The surface in question lies on ribosomal protein L23 from Hamiltosporidium, where short strands, the flanks of helices and their connecting loops form a patch of hydrophobic, polar and charged residues. A nanobody of 117 residues covers it.

The target sequence is: MSKNVLKNEIFDTSKKIYTKKNNKKFYKRVVPRSVDAPASEIIRYGLNNENAAKSMEKNNTMIFICDNRATKPQIKKAVEELYGTSVSKVRTLNTIQGAKKAYVRMVEPGEALRVASKAGIME

The starting nanobody is: QVQLQESGGGLVEAGGSLRLSCLGSGLTSSLESEGWFRQAPGKEREFVASIIFSNGRTNYADSVKGRFTISRDNAKNTVYLQMSSLKPEDTAVYYCAGGSLFFFNVWGQGTQVTVSS

The two are predicted to dock like this:
């Protein structure tokens, strides 16, 4: 098996049309996005507006815009691996523009601000 | 300090192509990624595409996937957005942005792209 072959693409490359019993449900879910997908496929960008800054200071929570197919476990893993931190909770909502906004609360107090400083968005 | 300047915008007919450029100047070695965003009149700015400099990985909004390609020329400190199969819905001011991984804190002034039907 070539390690460089993108196994996720083999499993997650298409939607299949599936017909059963003349039911109006013609689609079976094709191979879902890989659980081990890299952070670049999960996270699009982090917010650095005034509300995001308040969330980091007051709620130890960072806000990310993610792929709309990203799951809470995928987002948690991506943030933990990217910043070397522990995440206690991920809350999500879908936006009108087909993205997922994720509120990622850190375990350790002050950790959201520490990560922001390391990322160069806080002094 | 880092400055970003977009170019290549203009008027194009539907189905056409444009290539946008984002030239970085100043302390560009501090950038780890760049992305493109767009904002249509009366709408919020939306993500279009991004590229991570260290490994070349890219991400695209679903609305542009398969039609737009982001790339980088390291020698010229320039990131490109190749847009093809353009639709009237792609009409917007396009902004390039740069910064650390997944955080964009440097922004260009924007370039207008208008796609006529």

Residues are numbered sequentially along each chain, without an antibody numbering scheme. All structures and outcomes here are computed rather than measured, with each effect judged by comparing predicted interfaces.

At the start, the binder's CDR3 loop lays F102 against the target's S40, I43 and L82, and F103 against its G46, M62, F64, A119 and I121. The binder's F37, F47 and F104 gather around the target's Y45, while its CDR2 loop reaches P38 and S40. Every mutation is made in the binder, and each mutant is compared with the working design, the best one so far.

Does L101->Y, in CDR3, increase binding, decrease it or leave it unchanged? Predicted binding is about unchanged. Leucine only grazes the target's L82 and Y83, whereas tyrosine rests on Y83, K118 and A119 and has a backbone hydrogen bond to Y83. Elsewhere, the binder's S100 stops packing on A119, and its D62 loses both a salt bridge with the target's R69 and an unfavorable approach to D67. Gains and losses may cancel, and the starting sequence remains the working design.

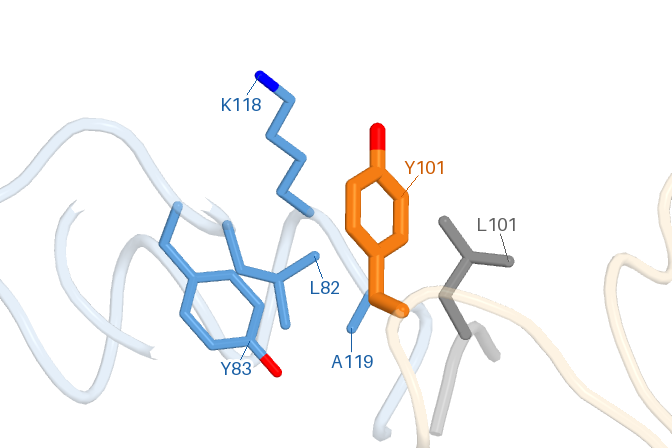
L101->Y beside the target's L82, Y83, K118 and A119, with the old side chain gray, the new one orange and target residues blue. Each close-up shows one of several predicted models, with close polar atoms joined by dashes; the text counts only contacts that most of the models share.

Would S100->N, one position earlier, be worth keeping? Yes, predicted binding improves. Serine packs on the target's A119 and hydrogen bonds to its backbone, while asparagine hardly reaches it. However, the binder's neighboring L101 now settles against the target's Y83, K118 and A119, so the benefit may come from how the loop sits. N100 enters the working design.

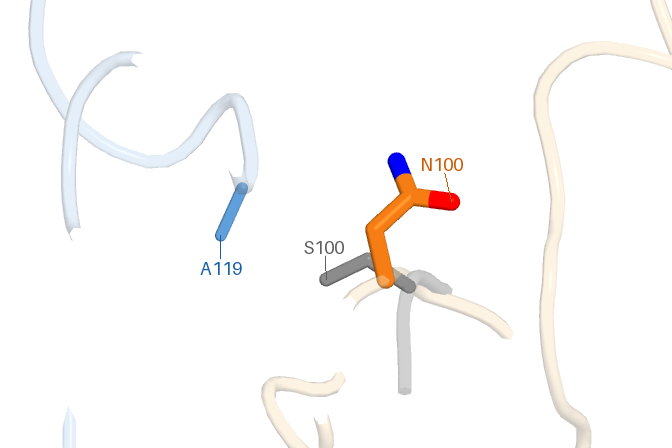
S100->N beside the target's A119.

True or false: F103->L, in CDR3, would boost affinity? False; predicted affinity falls sharply. In the working design, phenylalanine spans the target's G46, L47, M62, F64, A119 and I121. With leucine, the complex cannot be placed reliably, so there are no new contacts to read. Leucine is hydrophobic too, but probably lacks the breadth to cover this patch, and F103 stays.

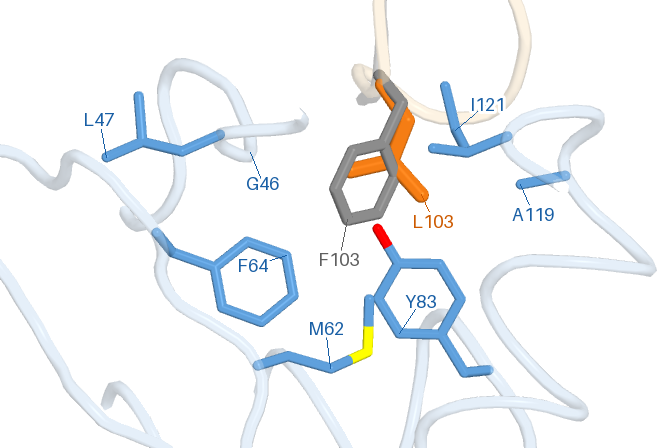
F103->L among the target's G46, L47, M62, F64, A119 and I121.

Should we worry that N100->L might harm binding? No, it is predicted to enhance it. Leucine packs on the target's A119, where asparagine makes only glancing contact, although the binder's L101 gives up its packing on Y83. A nonpolar side chain plausibly makes a better partner for alanine's methyl group than an amide does. The working design now carries L100.

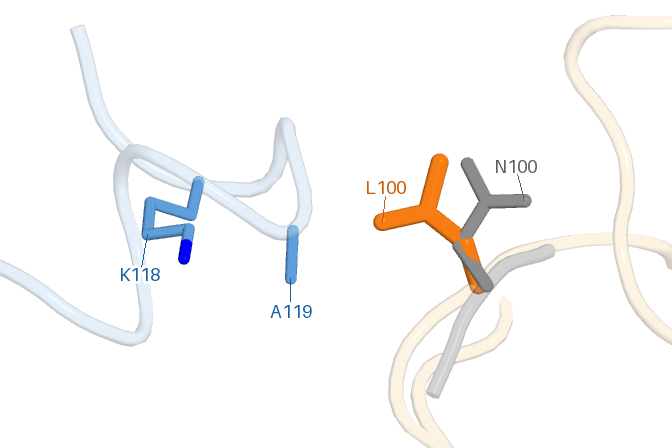
N100->L near the target's K118 and A119, with the old binder laid onto the new pose.

If the binder carried F102->L in CDR3, would it bind more strongly? No, it is predicted to weaken instead. Leucine retains packing on the target's I43 and L82 and the hydrogen bond between backbones at G46, but loses S40. The binder's L101 and F103 gain contact with the target's Y83, and its N59 bonds to the backbone of E41, while its F104 loses a backbone hydrogen bond to N48. These shifts apparently do not make up for the ring, so F102 stays.

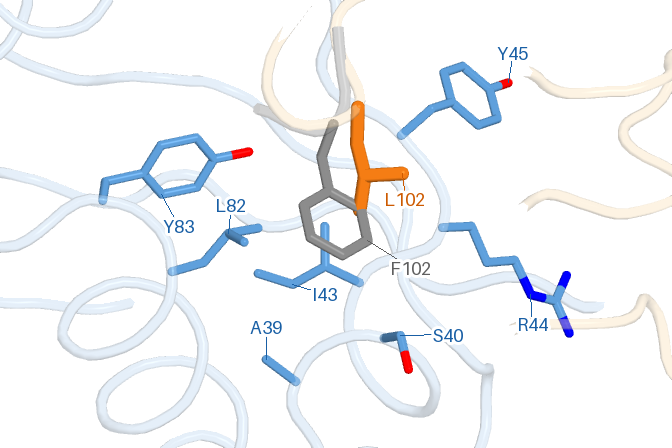
F102->L near the target's S40, I43 and L82.

Is binding raised, lowered or untouched by N59->E, in CDR2? It is predicted to be greatly lowered. Asparagine hydrogen bonds to the backbone of the target's S40, and the glutamate mutant yields no dependable binding pose. An amide can donate a hydrogen bond, which a charged carboxylate cannot, and the target's nearby E41 might also repel it. The working design keeps N59.

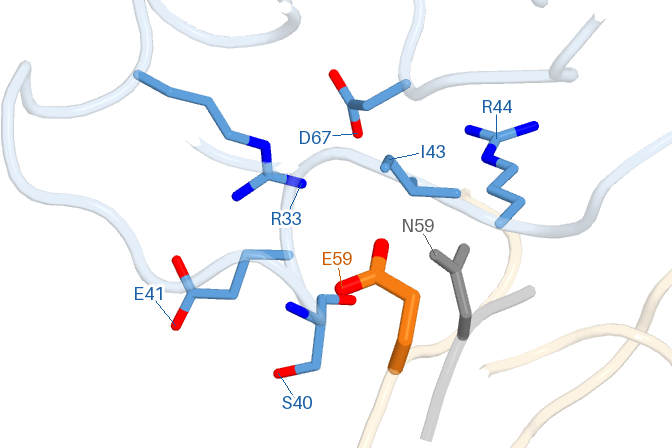
N59->E near the target's S40, E41 and R44.

Is L101->Q worth adopting? No, predicted binding declines. Glutamine keeps the backbone hydrogen bond to the target's Y83 and packs on that residue, but gives up leucine's contacts with K118 and A119. Alanine and the carbon stretch of lysine offer a nonpolar surface that probably suits leucine better, and L101 is retained.

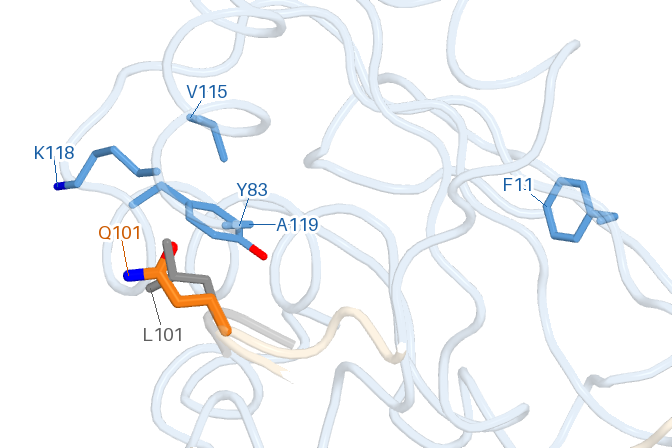
L101->Q beside the target's Y83, K118 and A119.

True or false: E32->V, in CDR1, raises affinity? False; the prediction is a steep drop. Glutamate has no lasting contact with the target, yet with valine the binder finds no trustworthy placement. The contacts cannot explain this. Perhaps the acidic side chain helps shape the binder's own loops; in any case, valine is set aside.

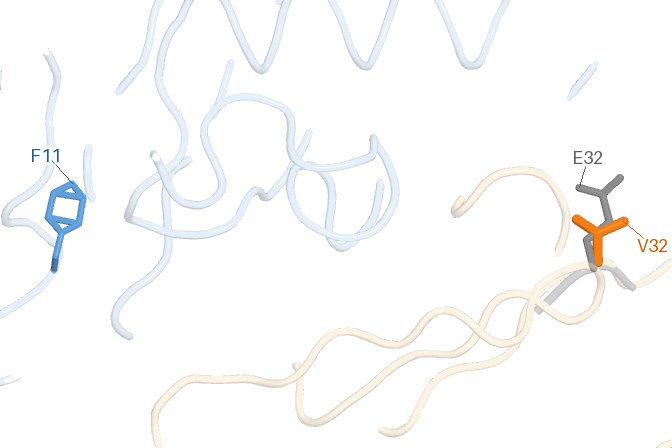
E32->V with the target's F11.

Is there reason to fear N105->V, in CDR3? Yes, binding is predicted to worsen. Asparagine hydrogen bonds to the target's backbone at A119 and G120 and packs on I121, whereas valine merely brushes A119 and I121. Exposed backbone offers polar partners that a hydrocarbon side chain cannot satisfy, which likely accounts for the decline. N105 stays.

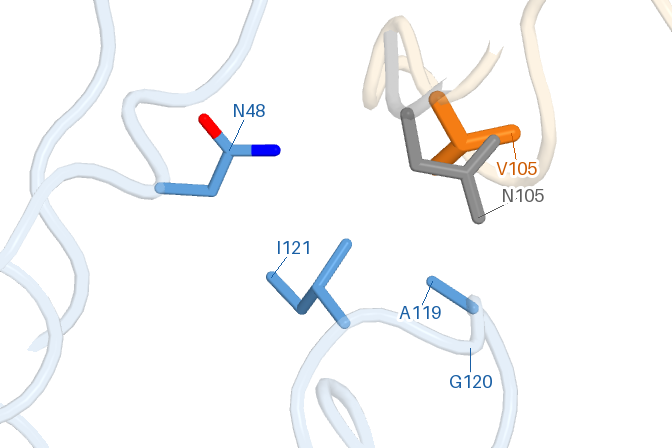
N105->V beside the target's A119, G120 and I121.

Would binding get stronger with E32->D? Yes, it is predicted to strengthen. Neither residue holds a steady contact with the target, and the only contact change is that the binder's F104 loses its backbone hydrogen bond to the target's N48, which does not explain a gain. Aspartate keeps the charge that valine removes, on a shorter side chain than glutamate's, so an indirect effect on the loops is plausible. D32 joins L100 in the working design.

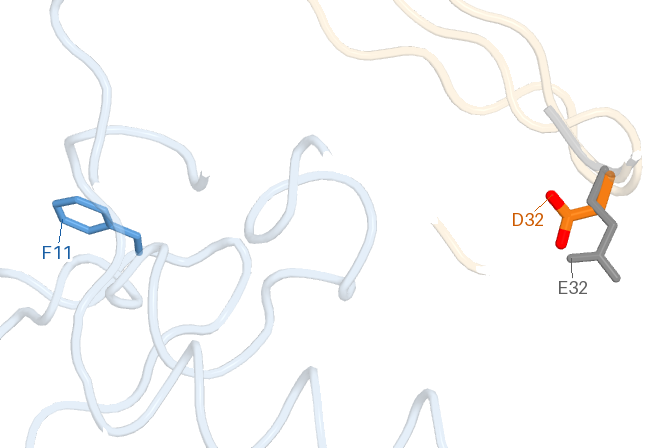
E32->D with the target's F11.

How should we class F102->N: as a gain, a loss or no change in binding? It is a predicted loss. The backbone still bonds to the target's G46, but the packing on S40, I43 and L82 all disappears. A small polar amide seems a poor cover for this largely nonpolar surface, and the mutation is dropped.

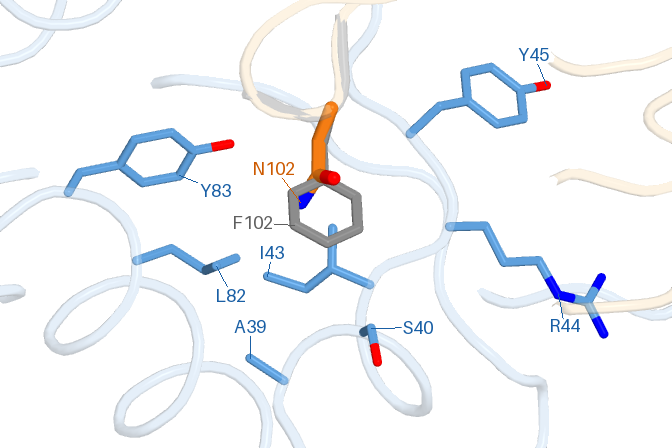
F102->N near the target's S40, I43 and L82.

Would L101->F earn a place in the binder? No, predicted binding declines. Phenylalanine preserves leucine's backbone hydrogen bond to the target's Y83 and its packing on K118 and A119, and even adds packing on Y83. The contacts leave the decline unexplained, but together with the neutral tyrosine result in the starting design, it suggests that a ring offers no advantage here. L101 stays.

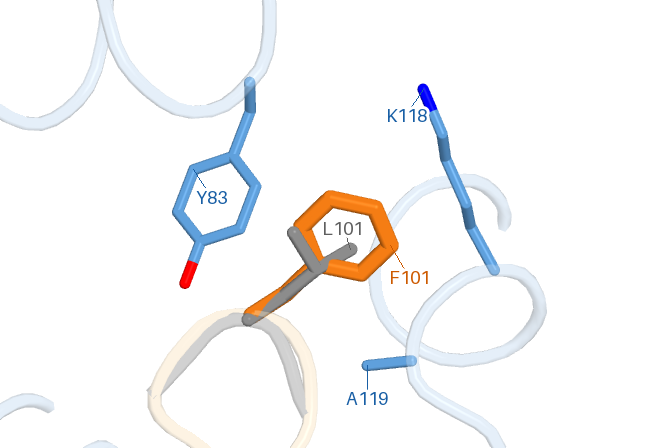
L101->F beside the target's Y83, K118 and A119.

True or false: affinity goes up with F103->V? False; it is predicted to go far down. Phenylalanine's contacts with the target's G46, L47, M62, F64, A119 and I121 give way to a complex with no reliable arrangement. Valine is smaller still than leucine, and both results suggest that this patch needs a broad side chain. F103 is kept.

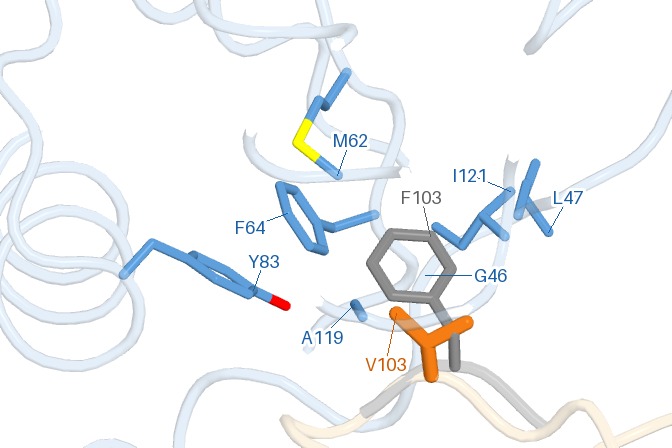
F103->V among the target's G46, L47, M62, F64, A119 and I121.

Should F102->K make us nervous about binding? Yes, it is predicted to worsen severely. Lysine keeps the backbone bond to the target's G46 but trades packing on S40, I43 and L82 for hydrogen bonds to the backbone of S40 and I43. The binder's R57 and N59 gain contacts with S40 and E41 respectively, while its N105 loses the bond to A119. A charge probably sits poorly where the ring covered nonpolar surface, and lysine is not adopted.

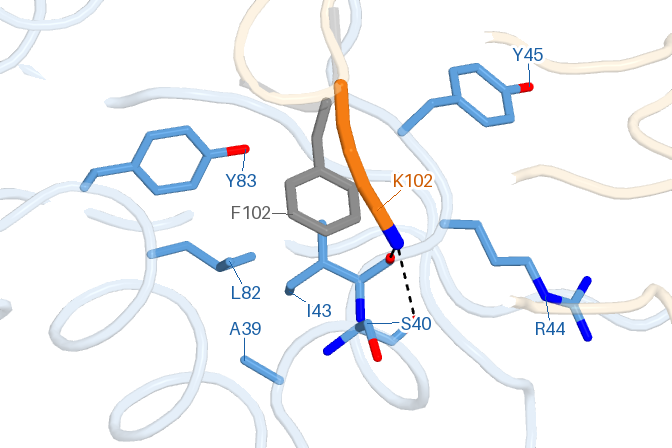
F102->K near the target's S40, I43 and L82.

With F102->I, would the binder hold on more tightly? No, its predicted hold is much weaker. Isoleucine retains the target's I43, L82 and G46 and adds Y45, but loses S40. The binder's R57, N59 and L101 gain contacts, while its N105 again loses the bond to A119. Since even polar asparagine costs less, hydrophobicity alone cannot be the rule; branching close to the backbone may disturb the loop. F102 remains.

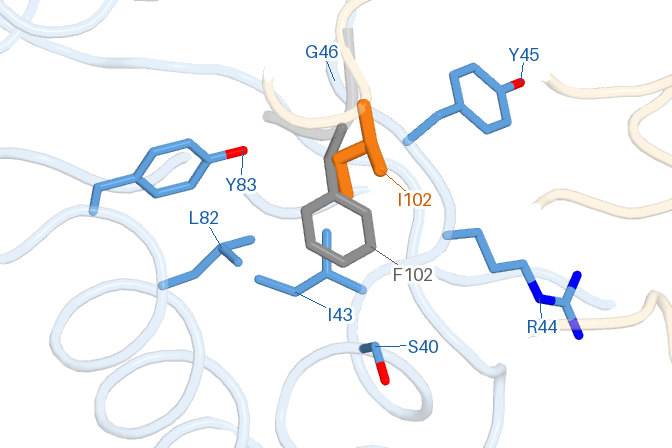
F102->I near the target's S40, I43, Y45, G46 and L82.

Does I52->F, in CDR2, move binding up, down or nowhere? It moves predicted binding a long way down. Isoleucine just skims the target's S40, whereas phenylalanine packs on L82. The binder's S50 gains a bond to the backbone of R44, and its R57 packs on S40 and E41. But its N59 and N105 lose their bonds to S40 and A119, and its L101 leaves K118. The bulkier ring seems to nudge the binder off established contacts, so I52 stays.

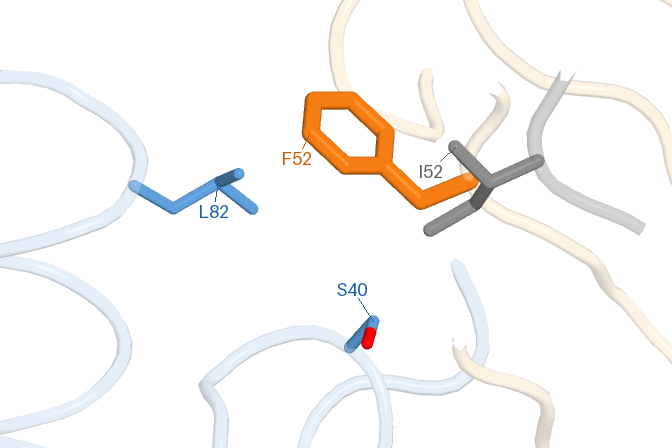
I52->F near the target's S40 and L82.

Would L100->A be a mutation to keep? No, predicted binding declines steeply. Leucine packs on the target's A119, which alanine scarcely reaches, and the binder's N105 loses its hydrogen bond to that residue's backbone. With asparagine and leucine both improving on serine, size may matter here for seating the loop as well as for direct contact. L100 is retained.

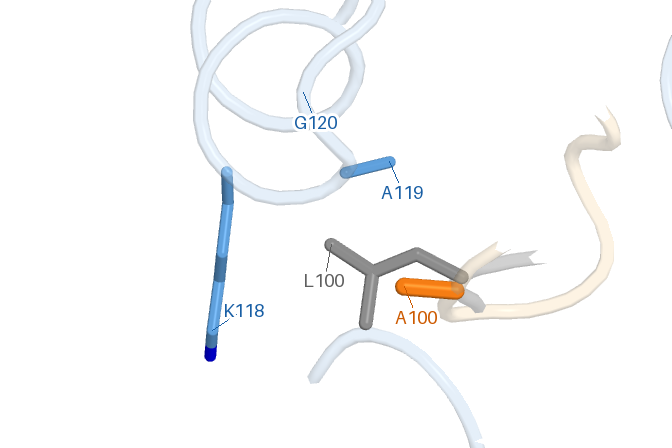
L100->A beside the target's K118, A119 and G120.

The best design overall carries E32->D and S100->L, the latter reached by way of asparagine. It has a confidently modelled interface and is predicted to bind far better than the starting nanobody.

Its sequence is: QVQLQESGGGLVEAGGSLRLSCLGSGLTSSLDSEGWFRQAPGKEREFVASIIFSNGRTNYADSVKGRFTISRDNAKNTVYLQMSSLKPEDTAVYYCAGGLLFFFNVWGQGTQVTVSS

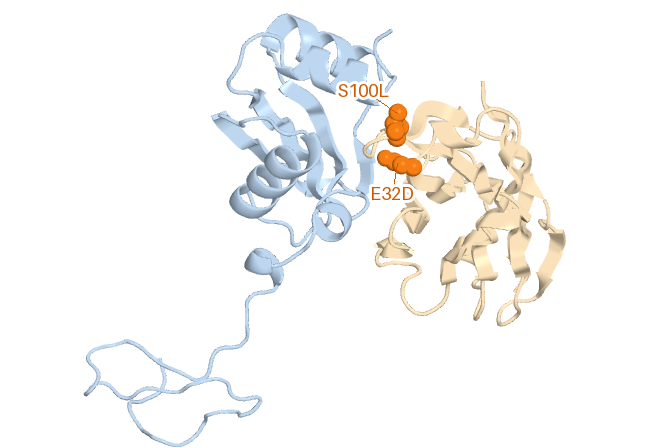
The whole final complex, with the target pale blue, the binder pale orange and the side chains that differ from the start as orange spheres.

What, then, does this target want from a binder? The predictions favor a CDR3 anchored by two phenylalanines, F102 over the target's S40, I43 and L82, and F103 over the patch around its M62, F64 and I121. Beside them, they favor leucines at binder positions 100 and 101, covering the target's A119 and K118. At binder positions 59 and 105 they favor asparagine, whose amide bonds to the target's backbone, and at 32 they favor aspartate, although it makes no steady contact. The binder's aromatic cluster around the target's Y45 persists, but its importance is untested.

The predictions argue against replacing either anchoring ring with an aliphatic side chain, putting a polar or charged residue at binder position 102, shrinking 100, or placing glutamine or phenylalanine at 101. They also disfavor a bulky ring at 52, glutamate at 59, and valine at 32 or 105. Extra contacts are no guarantee of better predicted binding, especially when they come at the cost of the binder's hydrogen bonds to the backbone of the target's S40 and A119.